User: The surface this minibinder covers is a mostly hydrophobic helical face, bordered by loops and strands, on a DinB family protein from Clostridium botulinum.

The target sequence is MLGEFLETYKANRQLTYDILNQLSDEELKKAWTRPGLNSFVKNIKEMISVENAFITAIDNEDMSFDNVPDVFDFSGDLNRDKLLDGLKESDERLEKCINNIKGNKVIKWYDISIALETHLTNLIAHEVFHQGMMAMALYQFGIDIPKSWMESWALPQTIK

The starting binder is SERLQELVDRAANEPLTVDQLFDLFAEFADVLFEESDDGGHPTPELFRFMMDFMTAFFKKLRS

Predicted complex (target, then binder):
Amino acid sequence: MLGEFLETYKANRQLTYDILNQLSDEELKKAWTRPGLNSFVKNIKEMISVENAFITAIDNEDMSFDNVPDVFDFSGDLNRDKLLDGLKESDERLEKCINNIKGNKVIKWYDISIALETHLTNLIAHEVFHQGMMAMALYQFGIDIPKSWMESWALPQTIK
Amino acid sequence: SERLQELVDRAANEPLTVDQLFDLFAEFADVLFEESDDGGHPTPELFRFMMDFMTAFFKKLRS
């Protein structure tokens, strides 16, 4: 079950690599017209930050966004190489964390408790939600949908 | 919230074209961010709505 999760997570991560490598530097930083996390770089940075919070929550058995350590330095110019490094380092941390789990865990989420399996499903859901937001931006700007995204999610070609 | 649940139900039950489904996703995302705190991190309840919505969304894309 945890091995199947890691396979699924890595396959899903490849989609994020594909868009990060396909977009130009200008497209990555382009401001979207909607409020909140309104660029590709901001969405990918959020994915890195939240992944690290989920990892810390496994170790602490308590999910908190208030005390998430800055595991990765996001100061300065946030570019493709920094995001690639952040994703790789965070995914390695996740894999190490999962491989060290000994038995069942329950994670406290504010006033409820969830099984480890639900916690990990929430992480994938968060990753895919941000990929969906990025897909919406691709459609809005008329930027081609990556081939791997079309194949994985049965997404239609952009109408230009 | 009732608004998020309504959007989940529409994604699950309405016959939608792909364009309509992505319009629904955009609306869901806007409502979700309005209900999230300023940190942008959803509460457990909002994660449940996110999970439910994404399940319905992918089921329709795969159909």

How do the two fit together?

Reply: The binder's second and third helices lie against the target helix that carries Phe129, Gly132, Met133 and Met136. Toward the edge, binder Asp30 forms a salt bridge with target Arg34. All structures and binding outcomes here are computational predictions, and none has been measured. Each mutant is compared with the reference, the best design so far, which is initially the starting binder.

User: What does A26E do?

Reply: Predicted binding is essentially unchanged. Ala26, in the binder's second helix, rests against target Met136. Glutamate keeps that contact and adds a salt bridge to target Arg34. The charges are complementary, but exposed ion pairs compete with water, which may limit the benefit. The mutation is not kept.

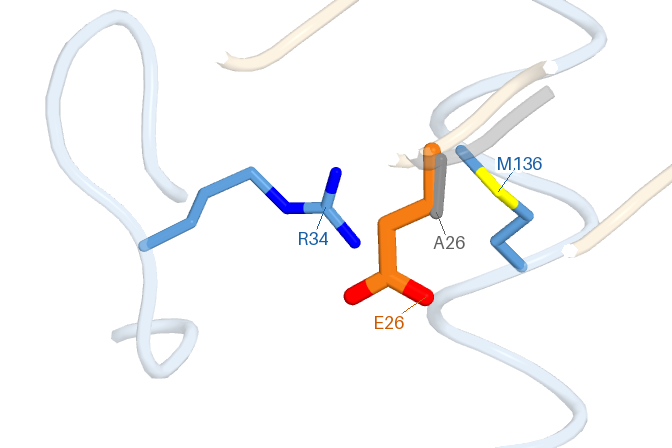
A26E is shown near Arg34 and Met136, with the old side chain gray, the new one orange and target residues blue. Here and below, any dashes link polar atoms that lie close in one sampled model; the description keeps to bonds found in a majority of the models.

User: What about A29L/M51G?

Reply: Predicted binding is much stronger, and this mutant becomes the reference. In the second helix, Ala29 touches only target Phe129, whereas leucine also reaches Met133 and Met136. In the third, Met51 merely grazes target Thr121 and Asn122, and glycine just brushes Ala125. Elsewhere, binder Val18 meets target Ile159 and binder Pro42 meets target Phe65, while binder Phe33 leaves target Leu37. Fuller hydrophobic packing by leucine is a plausible explanation, but neither mutation is tested alone.

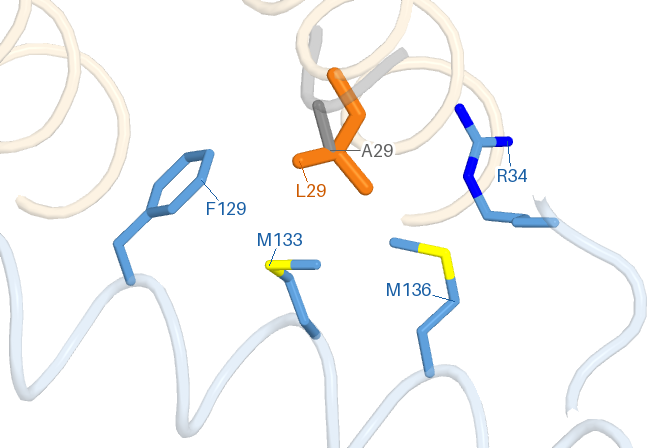
A29L is shown with target Arg34, Phe129, Met133 and Met136.

User: How does M50W fare?

Reply: It makes predicted binding much weaker. Met50, in the binder's third helix, fits against target His126 and Phe129. With tryptophan, no reliable binding arrangement emerges. The rigid double ring may be too bulky for a space that flexible methionine can adapt to. Met50 stays.

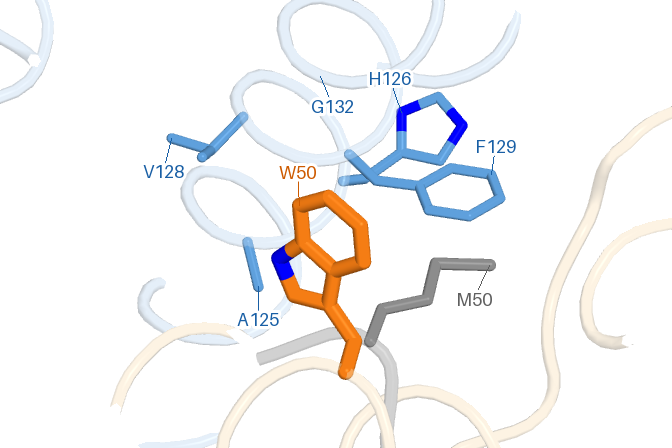
M50W is shown among target Ala125, His126, Val128, Phe129 and Gly132.

User: And F22Y?

Reply: Predicted binding is far weaker, so the reference stands. Phe22, in the binder's second helix, nestles among target Ala135, Met136, Tyr139 and Leu155. The tyrosine mutant cannot be placed on the target with confidence. Its added hydroxyl needs room and a hydrogen-bonding partner, which this largely nonpolar site may not offer.

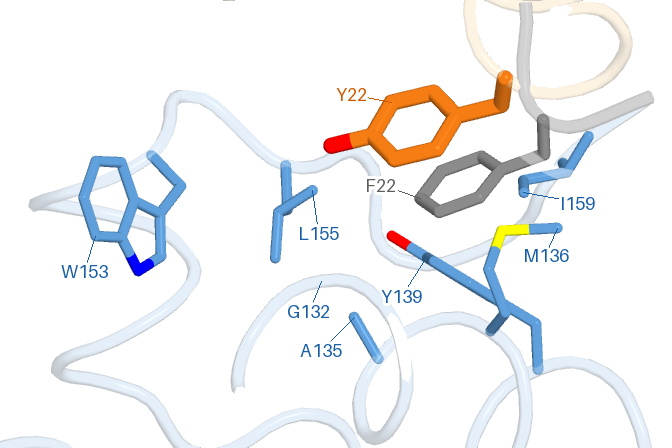
F22Y is shown with nearby target residues, including Ala135, Met136, Tyr139 and Leu155.

User: What happens with F28E?

Reply: The mutation greatly weakens predicted binding and is dropped. Binder Phe28, also in the second helix, lies against target Phe129, and the glutamate version has no dependable modelled complex. Replacing the ring probably removes useful aromatic packing and puts a charge beside a hydrophobic surface.

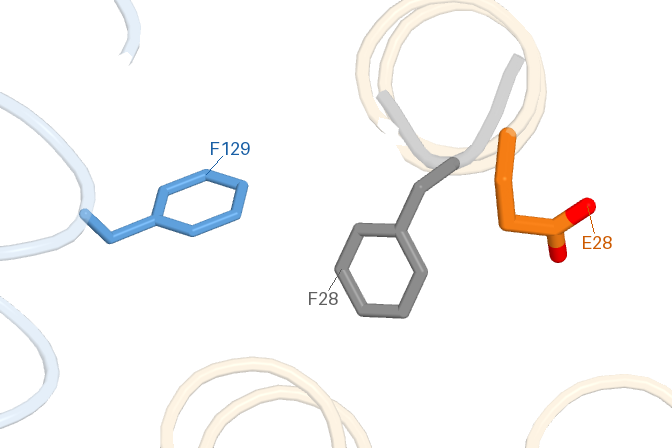
F28E is shown beside target Phe129, with the mutant laid onto the earlier design's pose.

User: What comes of M50I/F58S?

Reply: Predicted binding is weaker. In the third helix, Ile50 keeps methionine's contact with target Phe129 but loses His126. Phe58 covers target Val128 and Trp153, which the small, polar serine hardly reaches. Binder Leu61 and Arg62 pick up contact with Trp153, while binder Val18, His41 and Pro42 lose contacts. Reduced packing at either mutated position could explain the decline, and neither mutation is kept.

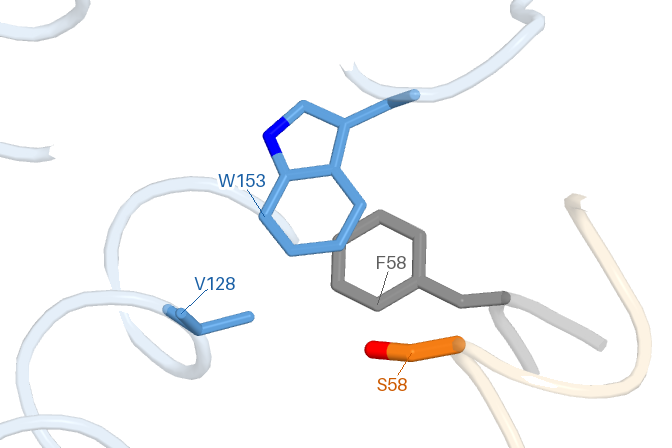
F58S is shown with target Val128 and Trp153.

User: How about F25Y/L29V?

Reply: This mutant has much weaker predicted binding and is set aside. In the reference, binder Phe25 lies over target Phe129, Gly132, Met133 and Met136, with Leu29 a helical turn away on the same patch. The mutant gives no trustworthy complex. Tyrosine adds a polar group, while valine is shorter than leucine and less suited to a helix, so either could contribute.

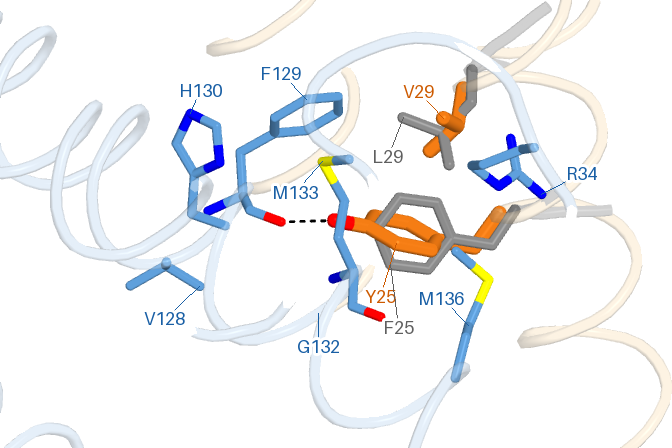
F25Y and L29V are shown with nearby target residues, including Phe129, Gly132, Met133 and Met136.

User: What does F25Y do alone?

Reply: Predicted binding is again far weaker, so this mutation does harm without L29V. Tyr25 still sits against target Gly132, Met133 and Met136 and hydrogen-bonds to the backbone of Phe129 and Met133, but it loses the packing against Phe129. Those backbone groups already have partners within their helix, so the new bonds may not repay the cost of burying a hydroxyl. Phe25 remains.

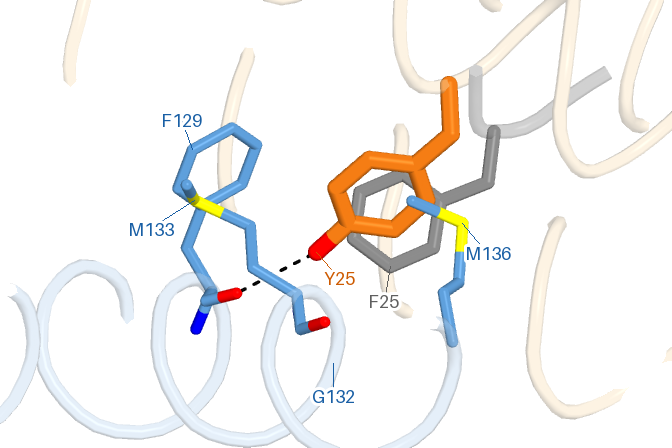
F25Y is shown against target Phe129, Gly132, Met133 and Met136.

User: What is the effect of P42N?

Reply: Predicted binding stays about level. Pro42, in the loop before the binder's third helix, touches target Phe65, and so does asparagine. A few other contacts lapse, including binder His41 with target Tyr110, at no clear cost. Proline's rigid ring seems dispensable here, but the reference is unchanged.

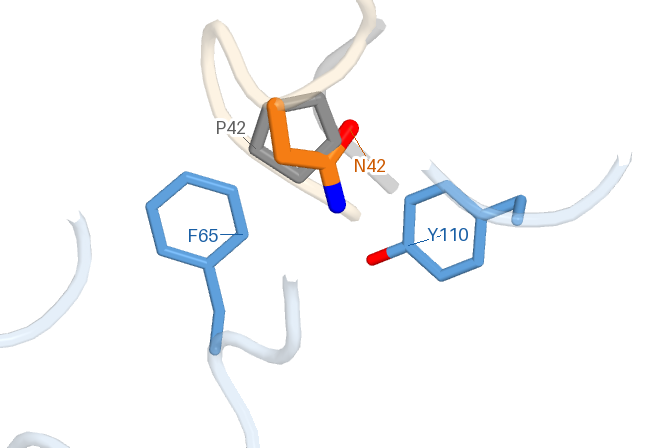
P42N is shown near target Phe65 and Tyr110.

User: And G51Y/M54Y/R62N?

Reply: Together they leave predicted binding much weaker. Along the reference's third helix, Gly51 lies just off target Ala125, Met54 contacts Val128, Phe129 and Trp153, and Arg62 hydrogen-bonds to the backbone of Ser152. No convincing complex is modelled for the mutant. The tyrosines may crowd the target helix, and the shorter asparagine may miss the hydrogen bond, but these effects cannot be separated. None is carried forward.

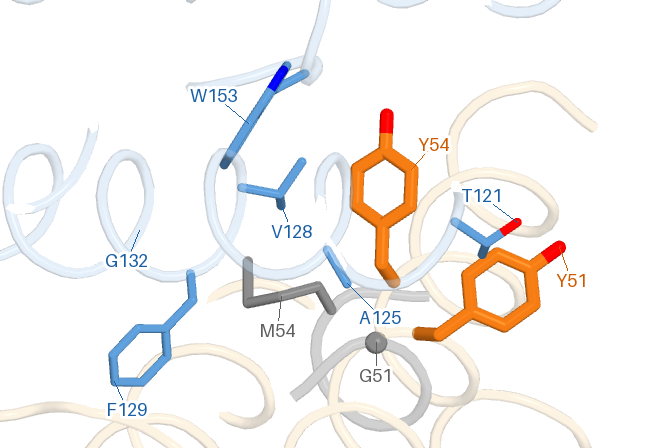
M54Y and G51Y are shown with nearby target residues, including Ala125, Val128, Phe129 and Trp153.

User: What does A26E do in the current reference?

Reply: This time predicted binding is stronger, and the mutant becomes the reference. Ala26 has a backbone hydrogen bond to target Arg34, whereas Glu26 forms a salt bridge with it and leans on Met136. The same mutation was neutral in the starting binder, so Leu29 and Gly51 may position the helices to make better use of it. The glutamate's contacts are similar in both cases and do not themselves explain the difference.

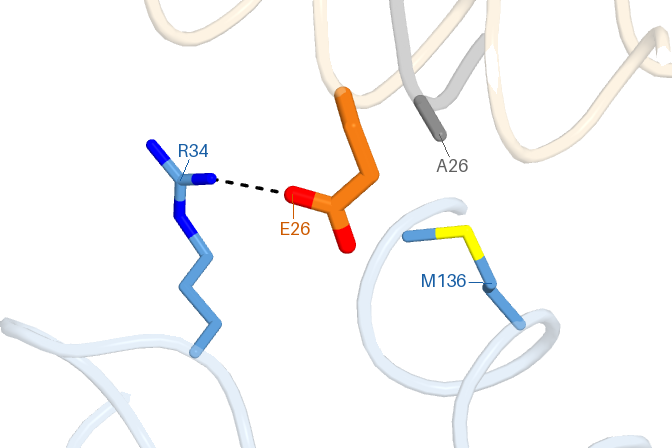
A26E is shown with target Arg34 and Met136.

User: What about M54A?

Reply: Predicted binding gets stronger, and Ala54 joins the reference. Like methionine, alanine touches target Val128 and Phe129. Binder Phe57 now reaches target Gly132 and binder Phe58 reaches target Gln131, although binder Glu26 loses contact with target Met136. A small, helix-favoring residue may let the third helix settle closer. That would fit the earlier result with Tyr54, though that mutant had other changes too.

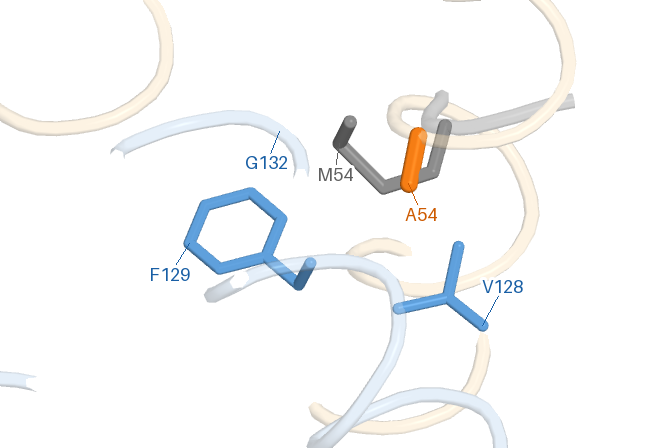
M54A is shown with target Val128, Phe129 and Gly132.

User: How does F25L fare?

Reply: Predicted binding becomes much weaker, and Phe25 is retained. Leucine still touches target Phe129 and Met136 but no longer covers Gly132 or Met133. The salt bridge from binder Glu26 to target Arg34 also disappears. Since glycine has no side chain, it leaves a hollow that a flat ring can fill. Together with F25Y, this suggests the site needs both an aromatic shape and a nonpolar tip.

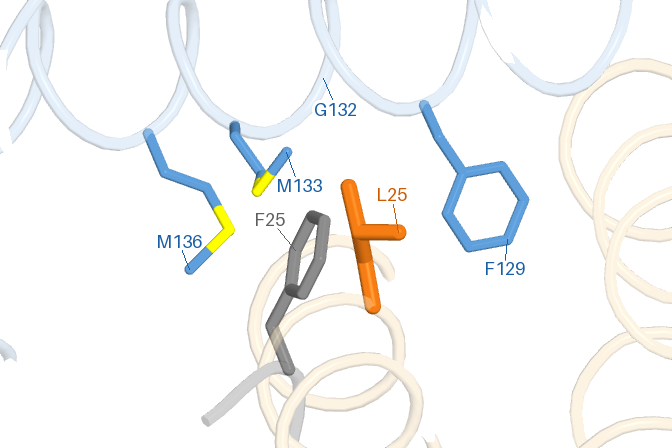
F25L is shown against target Phe129, Gly132, Met133 and Met136.

User: What happens with F47A?

Reply: The result is weaker predicted binding. Phe47, early in the binder's third helix, sits in a pocket lined by target Phe54, Phe65, Trp109, Asn122 and His126. Alanine reaches only Phe65, and the binder shifts, gaining some contacts through its second helix while its Pro44 leaves target Ile112. The ring appears to anchor this end of the interface, and it stays.

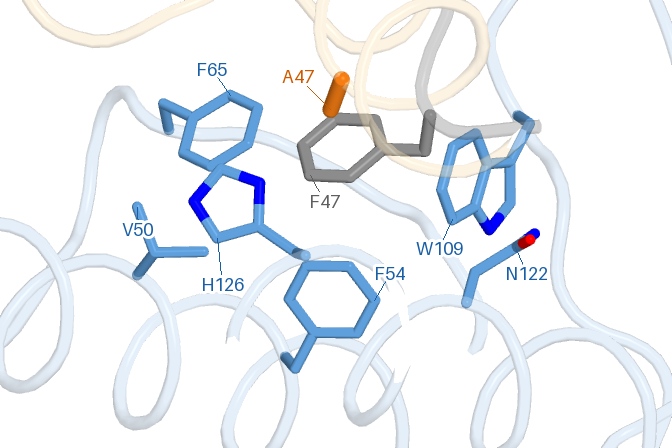
F47A is shown with target Val50, Phe54, Phe65, Trp109, Asn122 and His126.

User: And F47D?

Reply: Aspartate makes predicted binding far weaker than the reference's. It touches target Phe54, Phe65 and His126 and hydrogen-bonds to the histidine, but loses the ring's contacts with Trp109 and Asn122. The binder shifts again. Alanine merely vacates the pocket, whereas aspartate also brings a charge among aromatic rings, which probably explains the larger penalty. The mutation is discarded.

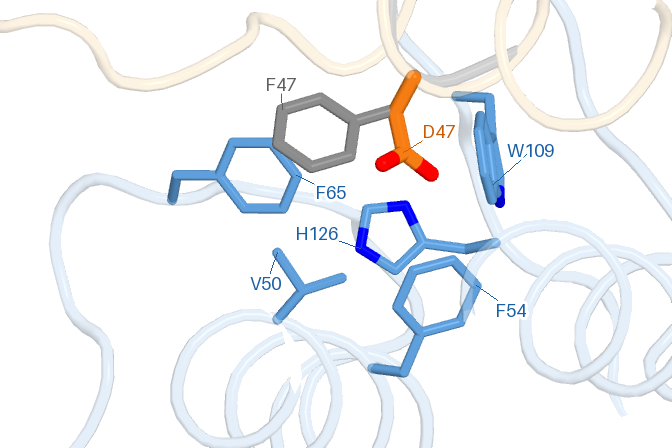
F47D is shown with target Val50, Phe54, Phe65, Trp109 and His126, with the old binder laid onto the new pose.

User: What does E6A/S36I/R62A do?

Reply: It gives stronger predicted binding and becomes the reference. Binder positions 6 and 36, in the first and second helices, have no persistent target contact before or after. At the end of the third helix, Ala62 touches target Ala154, as arginine does. Binder Val18 and Phe22 both gain contact with target Ile159. That packing may help, but the mutated residues' own contacts do not explain the gain, and no single mutation can be credited.

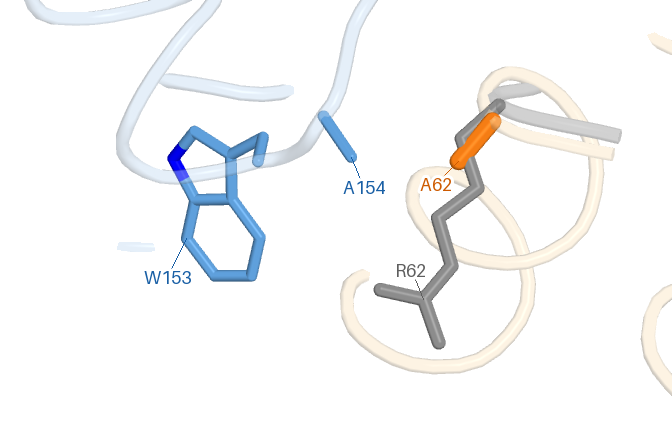
R62A is shown beside target Trp153 and Ala154.

User: Which design is best overall?

Reply: That last mutant, which carries E6A/A26E/A29L/S36I/M51G/M54A/R62A. Its predicted binding is much stronger than the starting binder's, and its interface is modelled with confidence.

Its sequence is SERLQALVDRAANEPLTVDQLFDLFEEFLDVLFEEIDDGGHPTPELFRFMGDFATAFFKKLAS

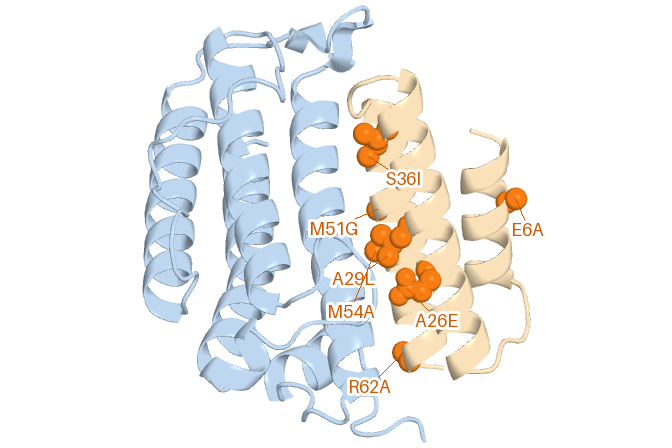
The final complex shows the target in pale blue, the binder in pale orange and the side chains that differ from the start as orange spheres.

User: What does this target want from a binder?

Reply: The predictions favor a close hydrophobic fit along the helix bearing target Phe129, Gly132, Met133 and Met136. Phenylalanine suits binder position 25 over Gly132, position 22 near Met136 and Tyr139, position 28 against Phe129, and position 47 in the aromatic pocket around Trp109. Methionine is preferred to tryptophan at binder position 50. Leu29 and Phe58 also cover nonpolar surface, although their support comes from combined mutations.

Where the binder's third helix approaches the target, the predictions favor small side chains: alanine at 54 and, less certainly, glycine at 51. Charge fits at the rim, where binder Glu26 and Asp30 pair with target Arg34, though the glutamate's benefit depends on the rest of the design. The changes they disfavor are added hydroxyls at binder positions 22 and 25, acids at 28 and 47, smaller side chains at 25 and 47, and extra bulk at 50.